# Mutational analysis of a minibinder against an SRPBCC domain-containing protein

The target is an SRPBCC domain-containing protein from Actinomycetes.

Target sequence: MIEIGSRARTLPAPPHVVWESLAEPRRPGARPWLRLLADEVEPRVLTAEKPGQAVWSSLWPSRPEDQIHFALTASRDGGTLLRFTLLTPGEAPDQSKTGHLRRRLNQLLFADLRYSYGQ

Starting binder sequence: QNRPLTALELWDYFVELLREMRRELRKAGKRVSNASFWAIYEEGREKGLSRREVRRKFRAWLRRSLAQ

The two are predicted to dock like this:
């Protein structure tokens, strides 16, 4: 697998809470946060090891074999340092496409998800 | 009212309490403890707490945090 992009930021919830959001993004007991674009698809949760790891299938039909890997560790304020890593078994996309995919993940995780925790 | 909150009601109310807590602790110069606060949320999910019970637990937790 080739790394396309990676980013880490803190979230104001502990790892087991963030993990549940990633493992069950549509669970009825949480505020909706996963706001996909018209050209994006629901991820499948390929693996989920609480509270430190989860893996999603691709959000993008044009890149169906890509995976999004999540690593979660506790931060000092009782929150979570969340790292996403976008991986492909095939060819990396060009720079313009790479930038788009990273911006979308930044928006979903470090804006929309963060807001669901009372940012 | 003392009825159990639905899951969505609990999350929405918890977010309100979290915002209030952060404001109060910052005014008092105290650190925010995300882990301790989210433990109240977990209890509310597991036990089906009412709005009143959640608020009581939040207020008790906030009083302890301000006293430290």

All structures and outcomes reported here are computed predictions, and none has been tested experimentally.

## 1. R22L

R22L is predicted to leave the binder's hold on the target much looser than that of the parent sequence, the best design so far. In the binder's first helix, R22 lies against target P12 and hydrogen-bonds to the backbone of target G118. Leucine has neither the reach nor the side-chain donors of arginine, which may explain why the mutant cannot be placed reliably on the target. R22 is retained.

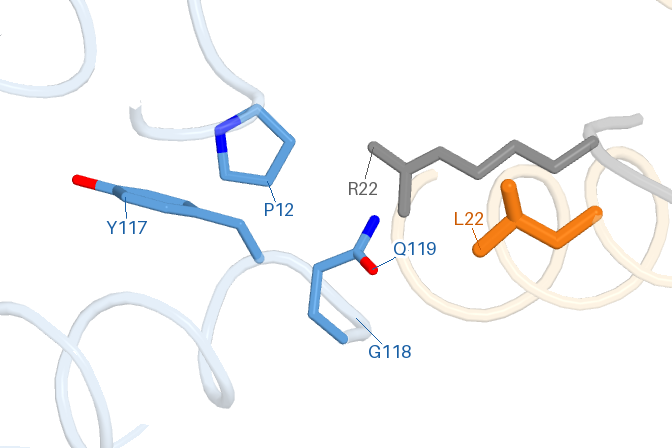
R22L, with the old side chain in gray, the new one in orange and target P12, Y117, G118 and Q119 in blue. Only one of the repeated predictions is pictured each time, with dashes for its possible hydrogen bonds; some don't hold up in repeat predictions, and the text doesn't count them.

## 2. R19L

The predicted effect of R19L on binding is a reduction. R19, in the first helix, sits close to the like charge of target R31. Leucine removes that potential repulsion, yet the mutant has no well-defined position on the target. The contacts do not explain the loss, and the parent sequence is kept.

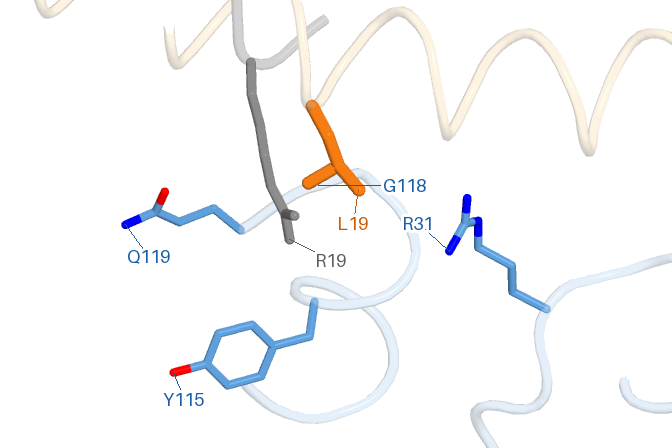
R19L, shown with target R31, Y115, G118 and Q119.

## 3. W11D, R19Q and E42N

Together, W11D, R19Q and E42N greatly weaken modelled binding. Binder W11 rests against target A30, R31 and Y117 and hydrogen-bonds to the backbone of S116, whereas binder R19 and E42 lie near like charges, target R31 and E20 respectively. No dependable complex emerges for the mutant, and it is discarded. Exchanging a broad indole ring for a small carboxylate is a plausible cause, although the three effects cannot be separated.

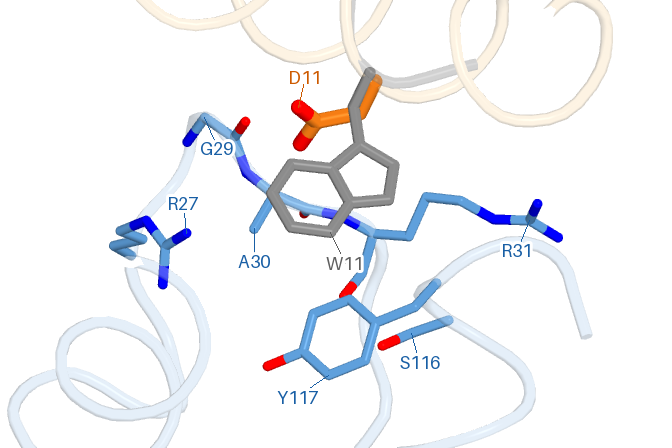
W11D, with the mutant laid onto the parent's pose, beside target G29, A30, R31, S116 and Y117.

## 4. L8K

In a word, the prediction for L8K is worse. L8, in the first helix, only grazes target G29, A30 and R31, and with lysine in its place the binding arrangement becomes uncertain. A positive charge may be poorly tolerated so near target R31, where leucine offers a neutral, nonpolar surface. L8 stays.

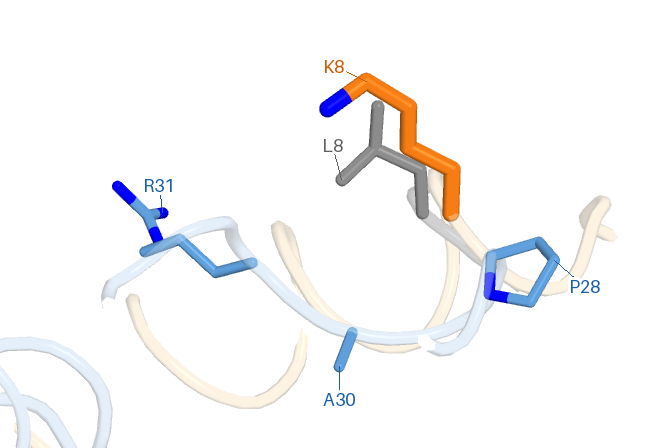
L8K, shown with target P28, A30 and R31.

## 5. D12Q

For the D12Q mutant, binding is expected to deteriorate sharply. D12 forms a salt bridge from the first helix to target R31. Glutamine can still make hydrogen bonds but has no charge to pair with arginine, and the mutant finds no convincing fit. This suggests that the negative charge matters, and D12 is kept.

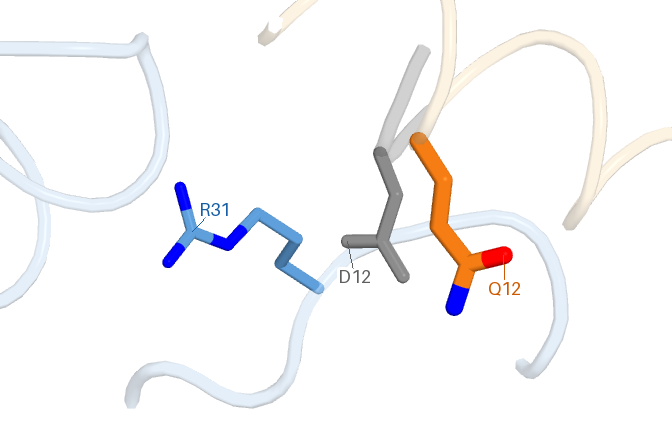
D12Q, shown with target R31.

## 6. A7N

The A7N mutant shows greatly reduced binding in the prediction. A7, in the first helix, sits against G29 in a target loop. Asparagine is larger and more polar, and in this sequence it leaves the binder without a reliable placement. The lone contact does not account for so large a loss, and the starting sequence remains the parent.

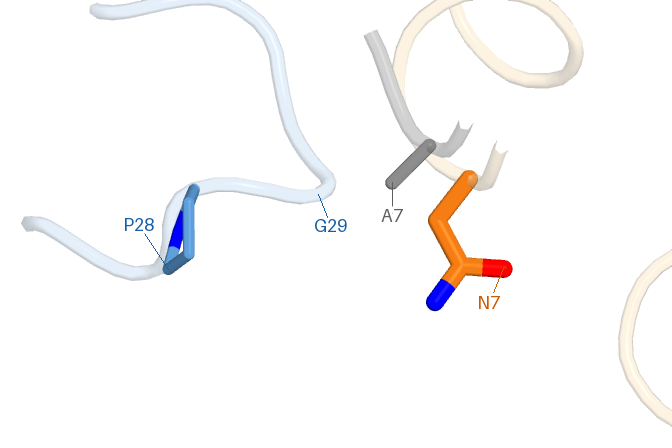
A7N, shown with target P28 and G29.

## 7. W11G, V15Y and R45Y

W11G, V15Y and R45Y leave the computed hold on the target far looser. Glycine removes the ring that meets target A30, R31 and Y117. Binder V15, which lightly brushes target R31, S116 and G118, becomes much bulkier, and binder position 45 loses the charge that pairs with target E20. The mutant's placement is unresolved, and any of these changes could contribute. None is carried forward.

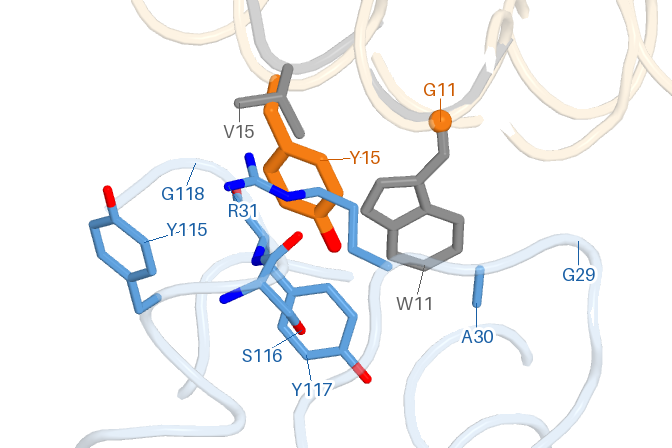
V15Y and W11G, with the mutant laid onto the parent's pose, beside target A30, R31, S116, Y117 and G118.

## 8. N34Y

The effect of N34Y on predicted binding is an improvement. In the second helix, N34 contacts target P12 and G78 and hydrogen-bonds to D77. Of those bonds, Y34 keeps only the one between the two backbones, but it lies against target P12, D77, G78 and G79. The ring probably suits this glycine-rich stretch, where the lack of side chains leaves the backbone accessible to a flat surface.

Elsewhere, binder L8 gains contact with target R31, while binder R22 loses its hydrogen bond to target G118. The mutant becomes the parent sequence.

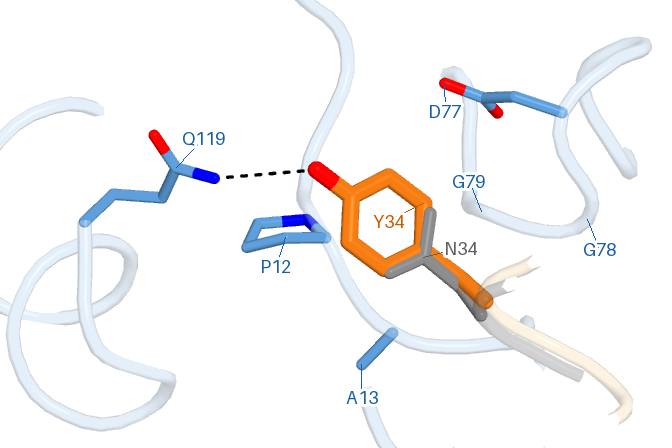
N34Y, shown with target P12, D77, G78 and G79.

## 9. D12F

D12F weakens computed binding to the target. Phenylalanine still lies against target R31, but the salt bridge is gone, and binder L8 and V15 both lose their packing with the same arginine. As with D12Q, a neutral side chain appears to be a poor substitute for the carboxylate, even when it maintains contact. D12 is retained.

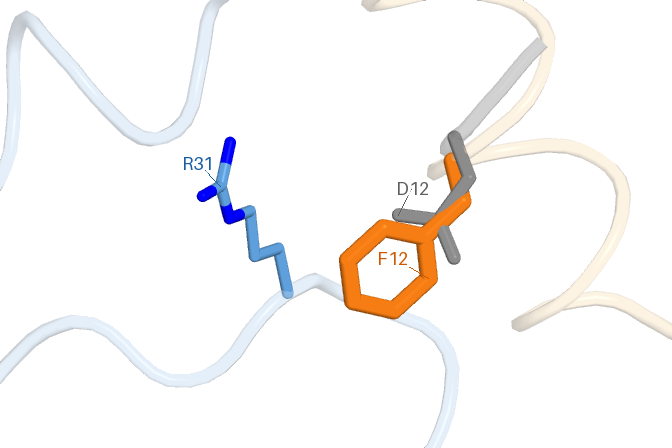
D12F, shown with target R31.

## 10. E42D

The modelled outcome of E42D is, in a word, better. In the parent, E42 of the second helix only skims target H16 and V17, whereas D42 sits against H16 and hydrogen-bonds to it. Because the charge is unchanged, the gain probably reflects geometry, with the shorter side chain placing its carboxylate where the histidine can meet it. Binder W11 also gains contact with target V17, and binder L8 shifts from target R31 to A30. E42D joins N34Y in the parent sequence.

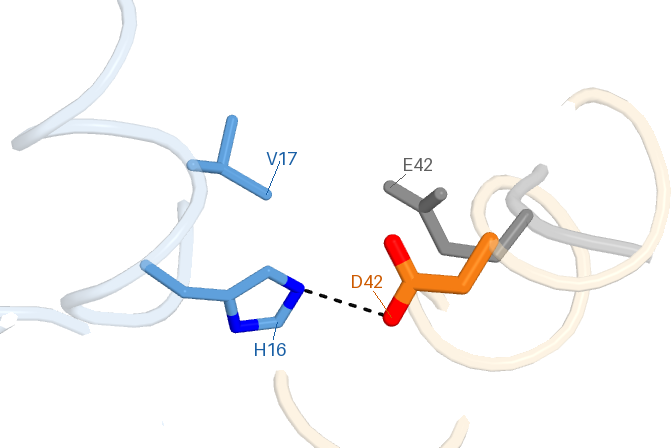
E42D, shown with target H16 and V17.

## 11. D12N, Y34F and D42A

With D12N, Y34F and D42A, binding is predicted to deteriorate severely. D12N removes a negative charge near target R31, although that contact is only marginal in this parent. Y34F takes the hydroxyl from the ring beside target P12 and D77 to G79, and D42A removes the group that bonds to target H16. The mutant yields no trustworthy complex, so the loss cannot be assigned to one position. All three mutations are dropped.

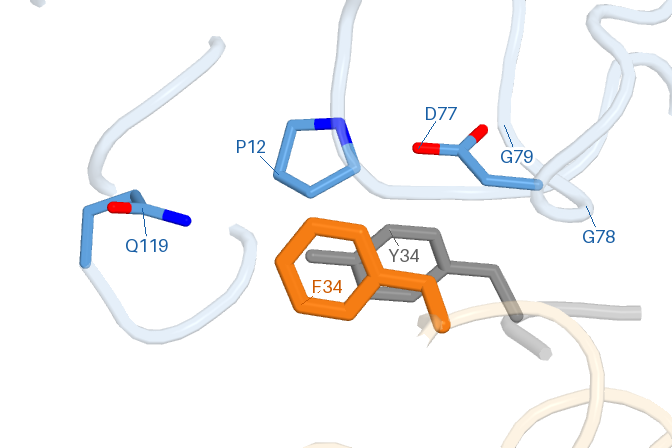
Y34F, shown with target P12, D77, G78 and G79.

## 12. L8V

The L8V mutant shows much reduced modelled binding. Binder L8 rests against target A30, whereas V8 makes only glancing contact with target G29. Valine is also nonpolar, but it is shorter and branches next to the backbone, which is less favorable in a helix. Taken with L8K, this suggests that the position needs both reach and nonpolar character. Leucine is kept.

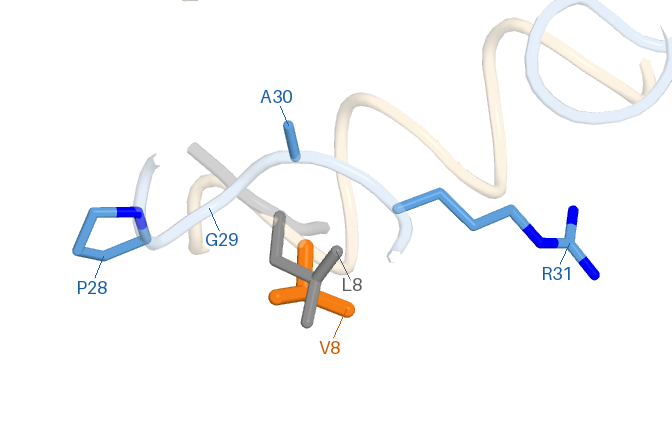
L8V, shown with target P28, G29, A30 and R31.

## 13. R22F

R22F leaves the predicted hold looser than that of the parent sequence. Binder R22 now makes only faint contact with target P12, G118 and Q119, and F22 keeps just a faint contact with Q119. Such weak contacts explain little, but both nonpolar replacements fare worse, consistent with a preference for a long polar side chain near the end of the target chain. R22 stays.

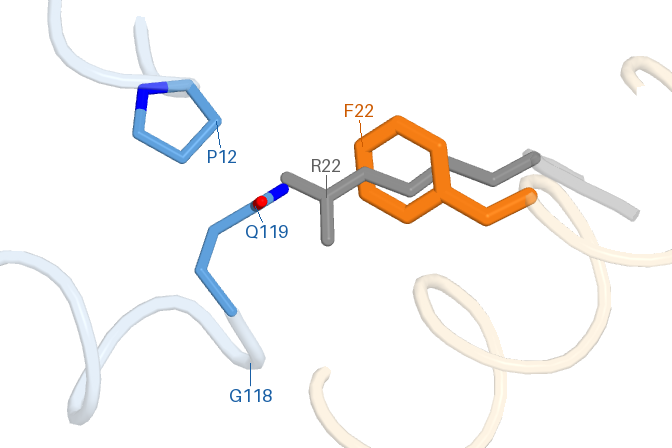
R22F, shown with target P12, G118 and Q119.

## 14. R45F

The computed effect of R45F on binding is a large reduction. R45, in the second helix, forms a salt bridge with E20 on a target helix, while F45 makes no lasting contact. Binder W11 also loses target V17, and binder L8 moves from target A30 back to R31. The salt bridge may therefore help to position the binder as a whole. The parent sequence is unchanged.

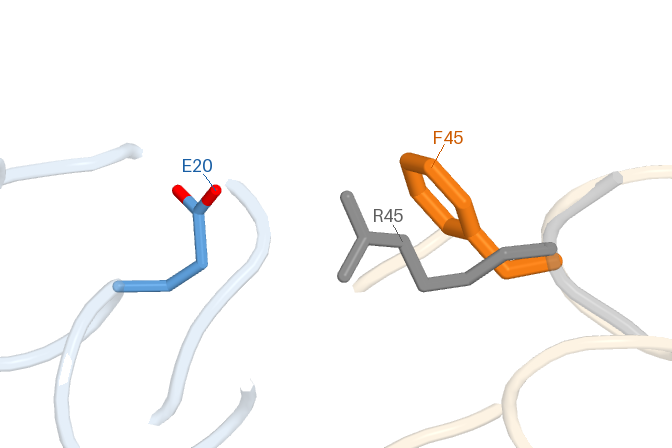
R45F, shown with target E20.

## 15. D42G

D42G greatly weakens predicted binding. With no side chain, G42 loses both the hydrogen bond and the packing that D42 makes with target H16, and glycine may also destabilize the second helix. The other changes that accompany E42D are reversed, as binder W11 leaves target V17 and binder L8 trades target A30 for R31. D42 is retained.

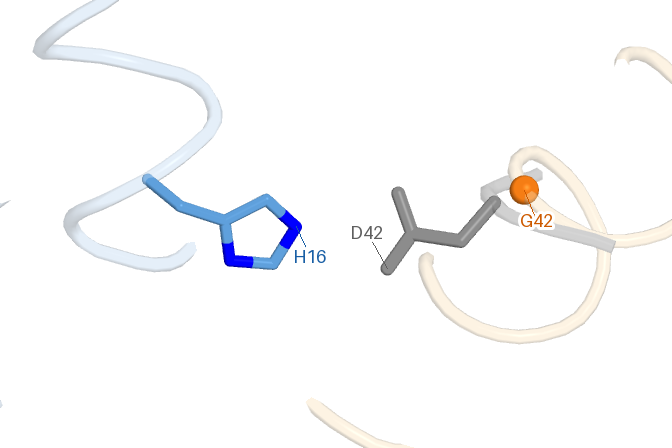
D42G, shown with target H16.

## 16. D42T

In brief, the prediction for D42T is far worse. Threonine has a hydroxyl capable of hydrogen bonding, yet it scarcely reaches target H16, and the bond made by D42 is lost. Binder W11 again loses contact with target V17. The comparison with glutamate, glycine and threonine suggests that this site favors a carboxylate at the particular length of aspartate. The mutant is rejected.

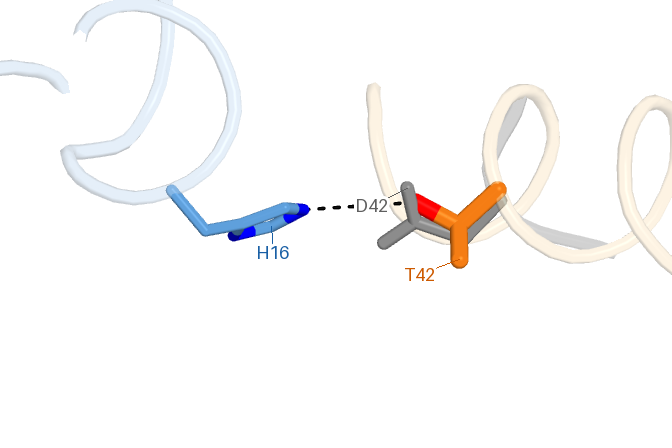
D42T, shown with target H16.

## 17. S33N

For the S33N mutant, binding is expected to improve. In the binder loop preceding the second helix, S33 grazes target D77, and N33 grazes both D77 and G78. The clearer changes lie elsewhere: binder A35 gains a backbone-to-backbone hydrogen bond with target G78, and binder L8 and L18 gain contact with target R31 and G118, respectively. Asparagine may thus act indirectly, by adjusting how the start of the helix meets the target. S33N enters the parent sequence.

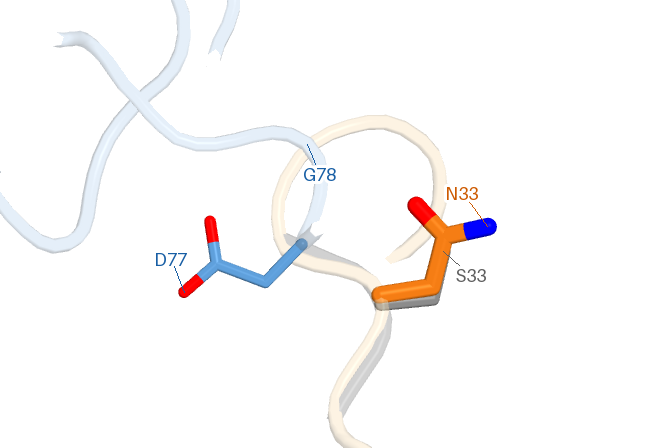
S33N, shown with target D77 and G78.

## 18. N33G, D42K and R45G

The mutant carrying N33G, D42K and R45G shows sharply reduced computed binding. G33 only brushes target D77, and neither K42 nor G45 keeps a stable contact, so the hydrogen bond to target H16 and the salt bridge to target E20 both disappear. Binder A35 also loses its bond to target G78, and binder L8 its packing with target R31. The result agrees with the single mutants at positions 42 and 45, although the share of each mutation is unknown. The parent sequence is kept.

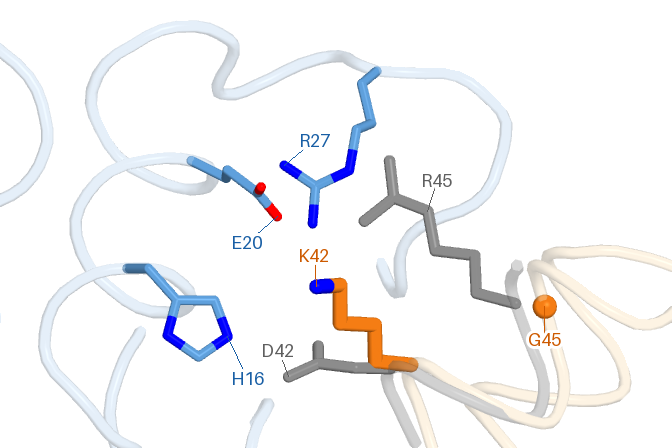
R45G and D42K, shown with target H16, E20 and R27.

## 19. A7N, F14M and M21A

A7N, F14M and M21A leave the predicted hold on the target tighter. N7 lies against target G29, as A7 does, and binder positions 14 and 21 make no persistent target contact before or after mutation. Along the same helix, L8 gains contact with target G29, V15 gains contact with target Y117, and R22 recovers its hydrogen bond to the backbone of target G118.

The smaller side chains at 14 and 21 may let the first helix settle differently, but no mutant isolates them. A7N alone is strongly unfavorable in the starting sequence, so its effect either depends on context or is outweighed here. All three mutations are carried forward.

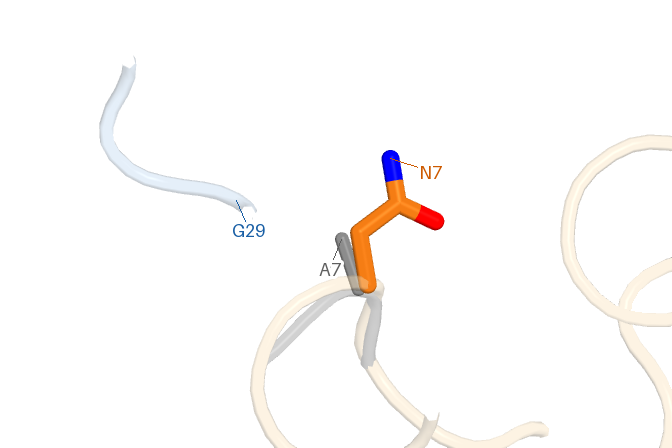
A7N, shown with target G29.

## Final design and interface preferences

The best design overall is mutant 19, which carries A7N, F14M, M21A, S33N, N34Y and E42D. It is predicted to bind far better than the starting sequence, and its interface is modelled with confidence.

Final binder sequence: QNRPLTNLELWDYMVELLREARRELRKAGKRVNYASFWAIYDEGREKGLSRREVRRKFRAWLRRSLAQ

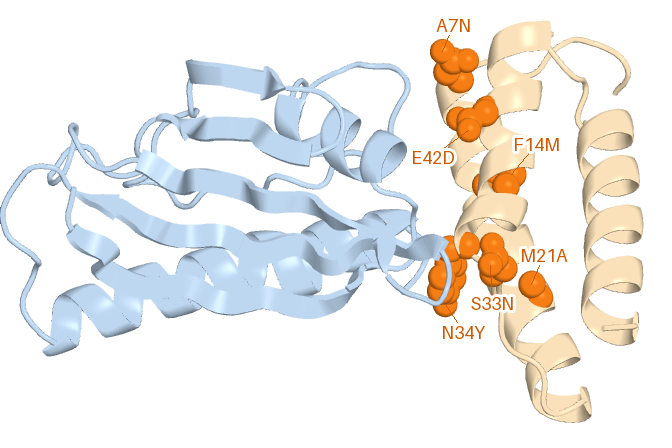
The whole final complex, with the target in pale blue, the binder in pale orange and side chains that differ from the start as orange spheres.

On the binder's first helix, the predictions favor nonpolar packing supported by charged side chains. L8 covers target G29 to R31, and V15 meets target R31, Y117 and G118. The large ring of W11 spans target A30, R31 and Y117, although positions 11 and 15 are varied only in combination with others. Aspartate is preferred at 12, where it pairs with target R31, and arginine at 22, where it bonds to the backbone of target G118 and Q119.

On the second helix, the predictions favor tyrosine at 34, against target P12, D77 and G79, with asparagine just before it in the loop. The backbones of binder Y34 and A35 bond to target D77 and G78. Binder W38, which is never varied, contacts target A13, P14, V17 and Y117 and bonds to the backbone of P12. Farther along, the target helix is best matched by a short carboxylate at 42 for its H16 and an arginine at 45 for its E20.

The predictions disfavor removing the charge at binder positions 12, 42 or 45, shortening or charging L8, and replacing R19 or R22 with nonpolar residues. Chemical similarity is an unreliable guide at this interface, since removing a single carbon improves modelled binding in E42D and greatly reduces it in L8V.